Interviewer: An exposed phenylalanine stands out on a helix of our target, a GNAT family acetyltransferase from Paraburkholderia.

The target sequence is: MAEVCYRLIVTDRLTPIGYCTFCIQISHWQDVEVDLDEVWLARDYRGKGIGQAMAEKVADITIVTLEELDARVKENSRRQLGLDVCVGGDVYSRSGESFVRCTCDALIAGADFTDWHALRFTRFGCDARW

Our 92-residue starting minibinder is: MSYFPFNIYIKVEKKDGDEVKIIEIILEVSEDNVEIEEVDGKVKIKVKIKYIEDGEEKEVEIEFETKKKVSKKEALRLAVFILFKEILKKNR

Predicted starting complex, target first:
């Protein structure tokens, strides 16, 4: 299993106004999990599309990671590798649930726009855990 | 305005085992910088993006085609997606 963790920080000039921590886990078995840990946006900056932009960047980072995997599988196999991909996180608010869903939606859209050579996505899941 | 009222600074801290890499990006995007042209069932899209990478101002024109009709907002999102991926790949 491979895991890479990220912290996305959003600022207004020099002031941090939001962040997201997450990990991308790739199992030996065909499972990819994007585990959303903490998501925070300062109250005065909510309702402005910033949360959506953050979710999109999480999805973009995930797509780049999957493109790296795609290249490695292409080099080492003549067959396609089927992957199940899930975006998940523990949620404590409707805003948290929306962030998980927005991330999953952005990931699906990004994967659909990208040309894949060795990977095939058999399922995309959205697991907002209350 | 087509822009957010502020620039979004994106600092990405990547942890792979004990290695930590930092990528810093500031994006300035606007629907006003989006050109969409439909010709023969193809949609040609051009988006001019100004951004700051590691303190240096840069400008790029992202050009691509789709088969289905897209709004300016969707075109902008796709252009940002293309650019962000290129920046991440360059900073391997």
């Amino acid at each position: 299993m491979a895991e890479v963790c990220y912290r996305l920080i959003v600022t207004d000039r020099l002031t941090p106004i939001g962040y997201c921590t997450f990990c991308i886990q790739i199992s030996h078995w065909q499972d990819v999990e994007v585990d959303l840990d903490e998501v925070w946006l300062a109250r005065d900056y909510r309702g402005k599309g910033i949360g959506q932009a953050m979710a999109e960047k999480v999805a973009d980072i995930t797509i780049v990671t999957l493109e790296e995997l795609d290249a490695r599988v292409k080099e080492n196999s003549r067959r396609q590798l089927g992957l199940d991909v899930c975006v998940g996180g523990d949620v404590y608010s409707r805003s948290g649930e929306s962030f998980v869903r927005c991330t999953c939606d952005a990931l699906i859209a990004g994967a659909d726009f990208t040309d894949w050579h060795a990977l095939r996505f058999t399922r995309f899941g959205c697991d907002a855990r209350w | 305005m087509s822009y957010f009222p502020f620039n979004i600074y994106i600092k990405v801290e990547k942890k792979d085992g004990d290695e930590v890499k930092i990528i810093e990006i500031i994006l300035e995007v606007s629907e006003d910088n989006v050109e969409i042209e439909e010709v023969d069932g193809k949609v040609k899209i051009k988006v001019k993006i100004k951004y700051i990478e590691d303190g240096e101002e840069k400008e790029v024109e992202i050009e691509f085609e789709t088969k289905k009709k897209v709004s300016k907002k969707e075109a902008l999102r796709l252009a940002v997606f293309i650019l962000f991926k290129e920046i991440l790949k360059k900073n391997r």

How does it meet that ring?

Designer: Binder residues Phe64, Leu78, Phe81 and Ile82 gather around it, at target position 113, while the binder's first strand pairs with a target strand. All structures and outcomes here are computed predictions, untested by experiment.

Interviewer: Does the binder's Glu13Trp/Lys15Leu variant hold the target more tightly?

Designer: Seemingly not; its predicted grip loosens. In our template, the starting design, both strand residues make backbone hydrogen bonds to the target, and Glu13 forms a salt bridge with target Arg7. Losing that charge pair may hurt, but the variant cannot be placed reliably, and either replacement could be responsible.

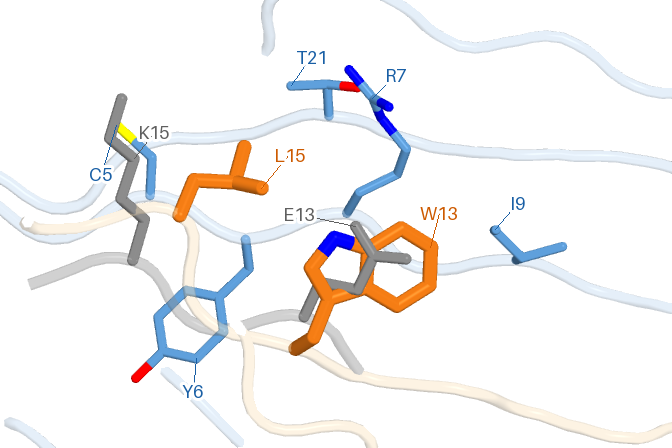
Glu13Trp/Lys15Leu near target Cys5, Arg7 and Ile9, with old side chains gray, new ones orange and target residues blue. Only one of the repeated predictions is pictured each time, with dashes for its possible hydrogen bonds; some don't hold up in repeat predictions, and the text doesn't count them.

Interviewer: Is binding preserved with Lys14Leu?

Designer: No, predicted binding is reduced. This strand lysine lies against target Val4 and Tyr6. Perhaps its long, flexible chain fits better than branched leucine, though there is no dependable pose to confirm that.

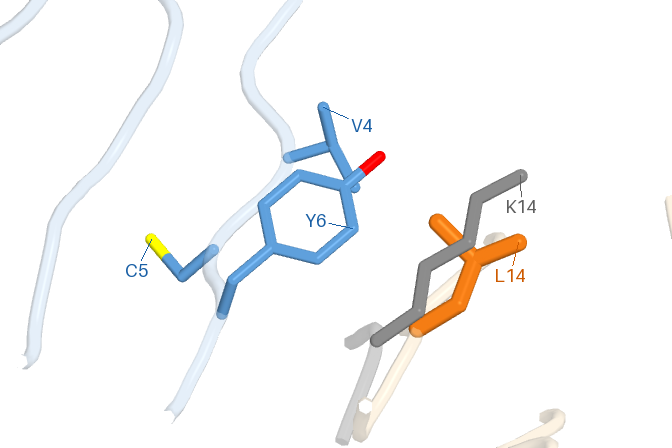
Lys14Leu near target Val4 and Tyr6.

Interviewer: If the binder carried Lys85Arg, would binding strengthen?

Designer: No, it is predicted to weaken. From the binder's helix, lysine touches target Val64, pairs with Glu67 and hydrogen-bonds to Thr114. Arginine keeps the charge, so shape may matter, but its placement is uncertain.

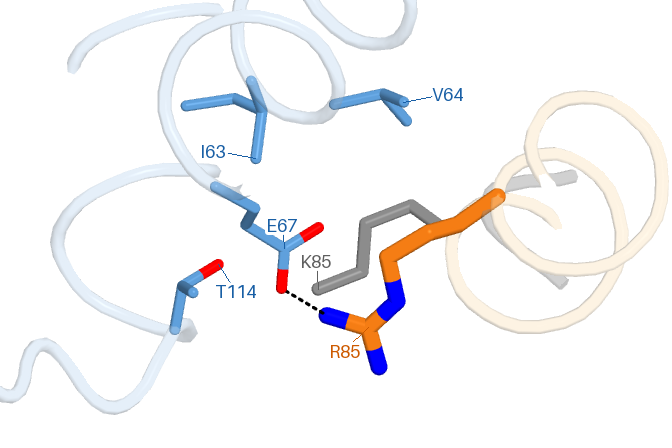
Lys85Arg near target Val64, Glu67 and Thr114.

Interviewer: Does Val12Leu/Phe64Ile hold on more tightly?

Designer: Seemingly not; the modelled grip stays similar, so the template stands. On the pairing strand, Leu12 keeps target Ile61 and trades Tyr6 for Leu8. Binder position 64 loses target Phe113, suggesting that contact is dispensable or compensated.

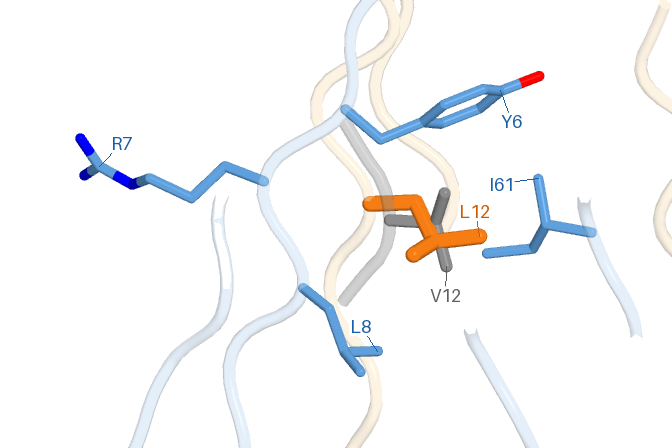
Val12Leu near target Tyr6, Leu8 and Ile61.

Interviewer: Is binding preserved with Lys11Leu/Phe64Leu?

Designer: No, predicted binding falls sharply. Binder Lys11 meets target Ile9 through packing and a backbone hydrogen bond, while binder Phe64 touches target Phe113. No trustworthy arrangement emerges afterward, and neither replacement can be blamed alone.

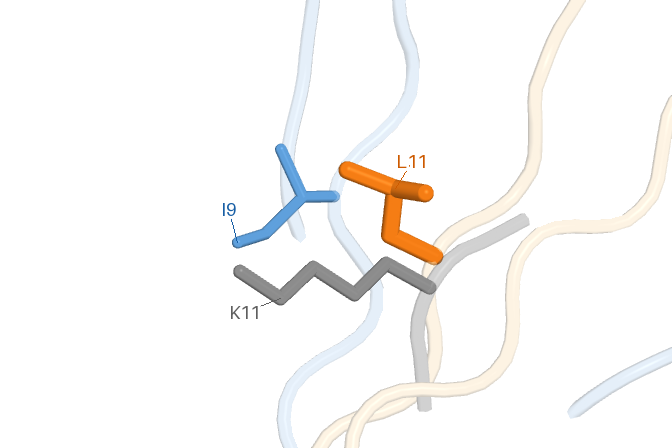
Lys11Leu near target Ile9.

Interviewer: Would Phe6Tyr/Tyr9Asn strengthen binding?

Designer: Yes, it is predicted to, and this becomes the template. Binder loop position 6 gives up target Lys48 and Ile50. Strand position 9 goes from resting against target Thr11 to forming a backbone hydrogen bond with it, and binder Phe4 picks up target Ile50. Longer strand pairing could explain the gain, but other contacts shift too, and the replacements come together.

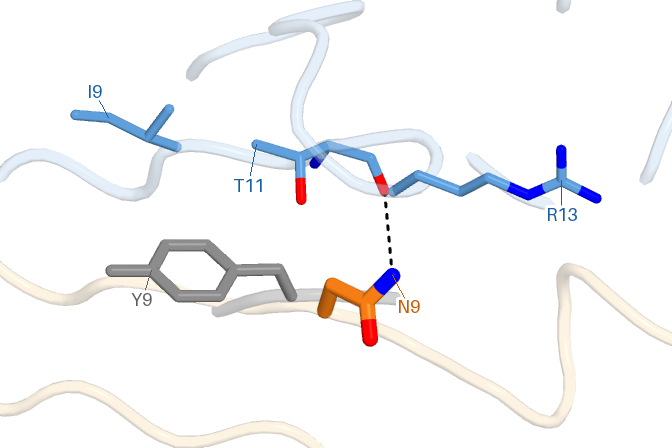
Tyr9Asn near target Thr11 and Arg13.

Interviewer: Does Phe81Leu/Leu88Lys grip more tightly?

Designer: Seemingly not; its predicted grip loosens greatly. On the template's helix, Phe81 spans target Asp60, Ile63, Gly110 and Phe113, while Leu88 covers target Ile61 and Val64. The variant's position is unresolved, but shrinking the first side chain and charging the second plausibly spoils this largely nonpolar fit.

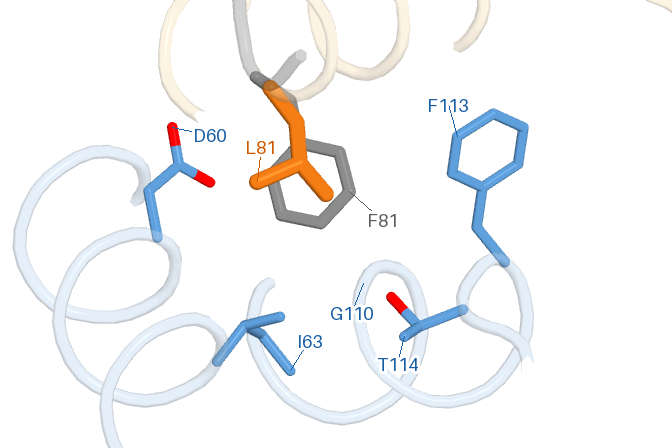
Phe81Leu near target Asp60, Ile63, Gly110 and Phe113.

Interviewer: Is binding preserved with Lys15Phe?

Designer: Yes, essentially preserved in the prediction. The backbone bond to target Cys5 remains, and the ring adds contact with Cys5, Tyr6 and Arg7. Binder Phe4 loses target Ile50, however, and the template stays.

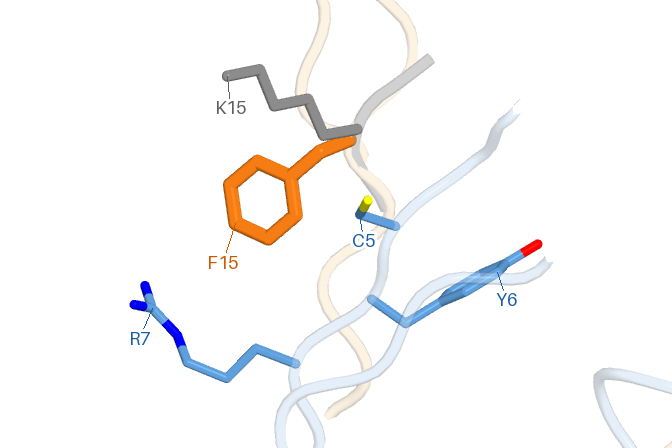
Lys15Phe near target Cys5, Tyr6 and Arg7.

Interviewer: If the binder carried Arg92Leu, would binding strengthen?

Designer: Yes, predicted binding gets much stronger, making this the template. The terminal arginine forms a salt bridge with target Glu68, whereas leucine has no lasting partner. Elsewhere, binder Ile8 gains target Val10 and binder Lys85 gains target Ile63, while binder Val12 loses contacts. Exposed salt bridges often contribute little, but these contacts don't explain so large a gain.

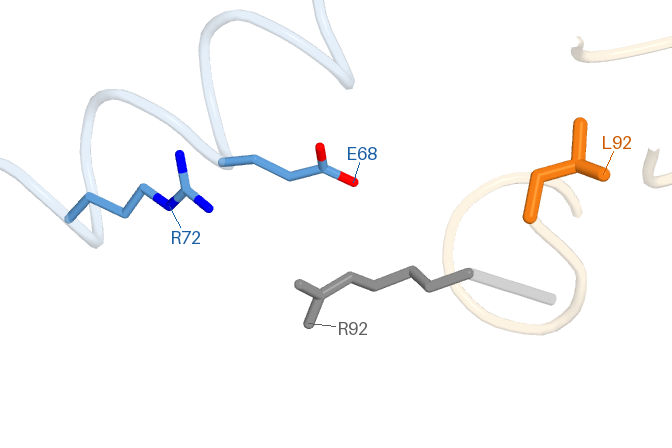
Arg92Leu near target Glu68 and Arg72.

Interviewer: Does Glu13Trp alone hold on more tightly?

Designer: Seemingly not; the computed grip is far looser. Tryptophan keeps the backbone bond to target Arg7 and reaches Ile9, but loses the salt bridge and packing with Arg7. Although neighbouring contacts also shift, this suggests that arginine needs an acidic partner more than a bulky one.

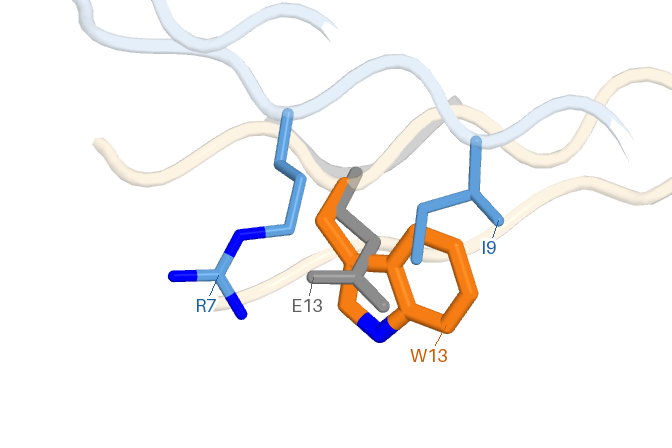
Glu13Trp near target Arg7 and Ile9.

Interviewer: Is binding preserved with Phe4Pro/Lys85Arg?

Designer: No, predicted binding is greatly reduced. The binder's loop phenylalanine rests on target Ile50 and Ala53, whereas proline only grazes Lys48 and Ile50. Binder Arg85 keeps target Val64 and Glu67 but loses Ile63. Either loss of packing could contribute.

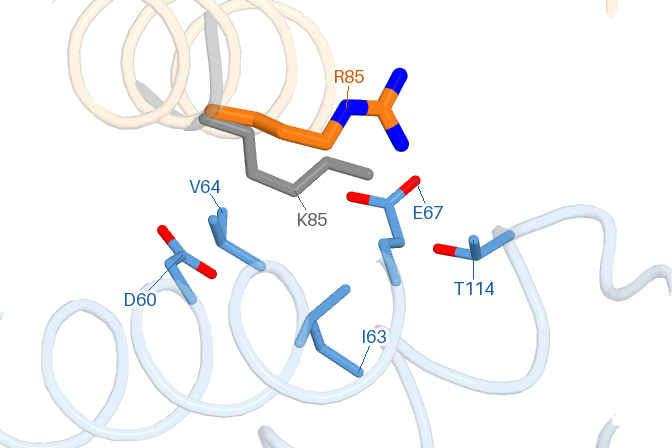
Lys85Arg near target Ile63, Val64 and Glu67.

Interviewer: Would Asn33Asp/Leu88Ile make binding stronger?

Designer: Yes, it is expected to, and both replacements join the template. Binder loop position 33 has no persistent target contact before or after, and Ile88 covers target Ile61 and Val64 just as leucine does. Altered branching or overall charge might help; the contacts don't settle it.

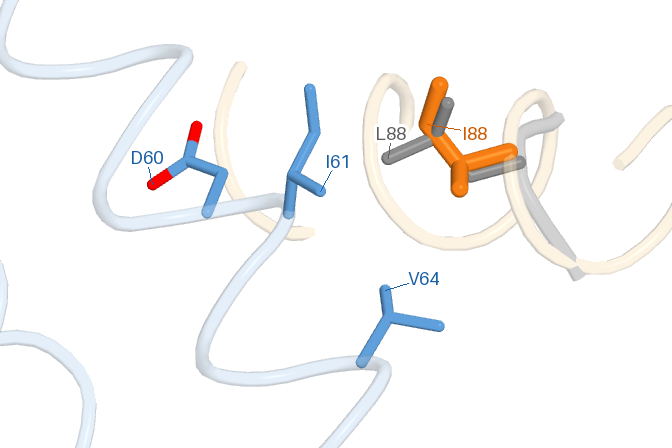
Leu88Ile near target Ile61 and Val64.

Interviewer: Does Ile10Leu/Lys15Phe tighten the hold?

Designer: Seemingly not; the predicted hold is similar, and neither is kept. Strand position 10 touches target Lys57 with either side chain. Binder Phe15 again adds contact with target Cys5, Tyr6 and Arg7 without evident benefit.

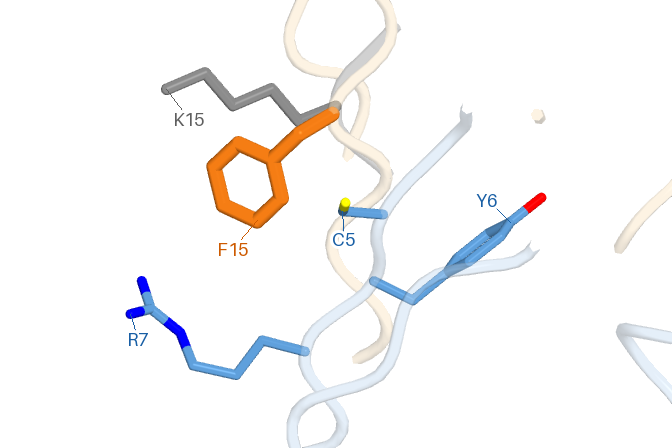
Lys15Phe beside target Cys5, Tyr6 and Arg7.

Interviewer: Is binding preserved with Ile10Leu/Asp54Asn?

Designer: Yes, modelled binding is essentially unchanged, and so is our choice of template. Leucine, similar in size and greasiness to isoleucine, still meets target Lys57. Binder loop position 54 has no stable target partner either way.

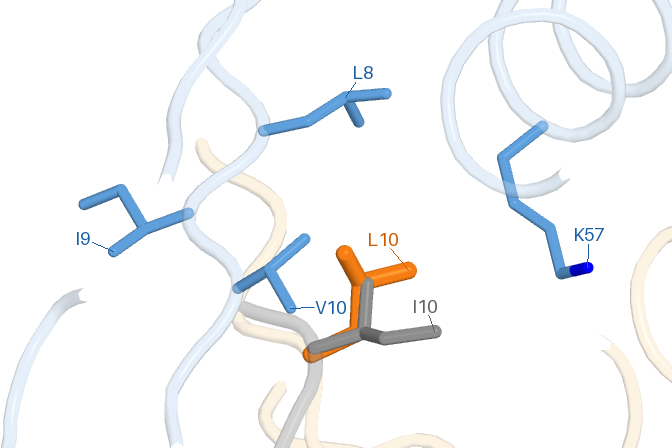
Ile10Leu near target Leu8 and Lys57.

Interviewer: If the binder carried Lys11Phe/Leu78Lys, would binding strengthen?

Designer: No, it is predicted to weaken greatly. Binder Phe11 keeps the backbone bond to target Ile9, but its packing moves to Thr11. Helix residue Lys78 still touches target Phe113, yet binder Phe64 and Ile82 lose it. A charge may disrupt that nonpolar cluster, though both variants replacing binder Lys11 fare badly, so that change could matter too.

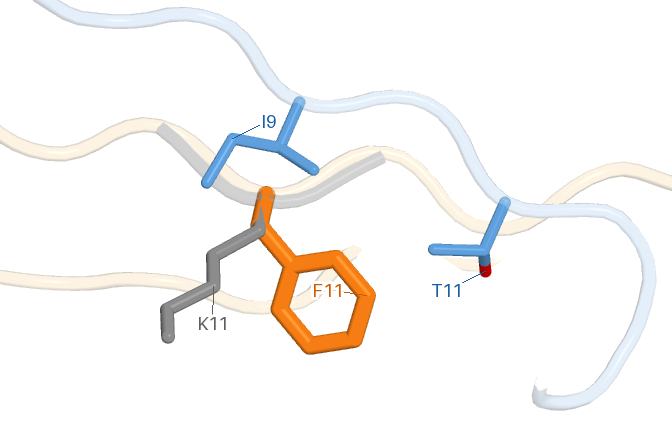
Lys11Phe near target Ile9 and Thr11.

Interviewer: Does Lys15Phe/Asp16Glu hold on more tightly?

Designer: Seemingly not; its predicted grip stays similar, and neither is kept. The ring again lies along target Cys5, Tyr6 and Arg7. Next along the binder strand, aspartate skims target Glu3 and Val4, and glutamate only Val4.

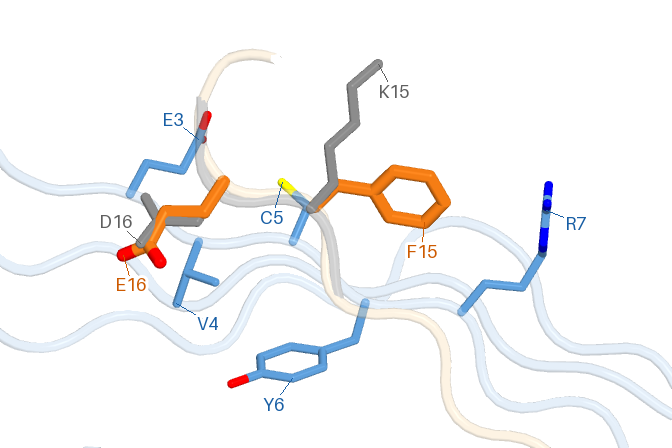
Lys15Phe/Asp16Glu near target Glu3 through Arg7.

Interviewer: Which design comes out best?

Designer: The one carrying Phe6Tyr/Tyr9Asn/Asn33Asp/Leu88Ile/Arg92Leu, predicted to bind far better than the start, with a confidently modelled interface.

Its sequence is: MSYFPYNINIKVEKKDGDEVKIIEIILEVSEDDVEIEEVDGKVKIKVKIKYIEDGEEKEVEIEFETKKKVSKKEALRLAVFILFKEIIKKNL

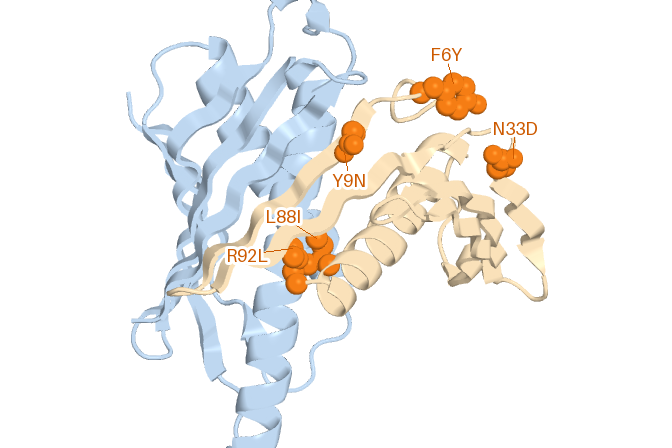
The final complex, with the target pale blue, the binder pale orange and side chains differing from the start as orange spheres.

Interviewer: What does this target want from a binder?

Designer: The predictions favor a strand whose positions 9, 11, 13 and 15 pair with the backbone of target Thr11, Ile9, Arg7 and Cys5. On that strand they favor glutamate at 13 facing target Arg7, lysine at 14 and, less certainly, lysine at 11. Position 10 accepts isoleucine or leucine, and a ring at 15 brings no clear gain.

On the binder's helix, they favor nonpolar Leu78, Phe81 and Ile82 around target Phe113, an aliphatic residue at 88 over target Ile61 and Val64, and lysine at 85 beside target Glu67. At the binder's end, they prefer leucine to arginine. They disfavor tryptophan at 13 and arginine at 85, and paired replacements suggest avoiding charges at 78 and 88 or losing the rings at 4 and 81.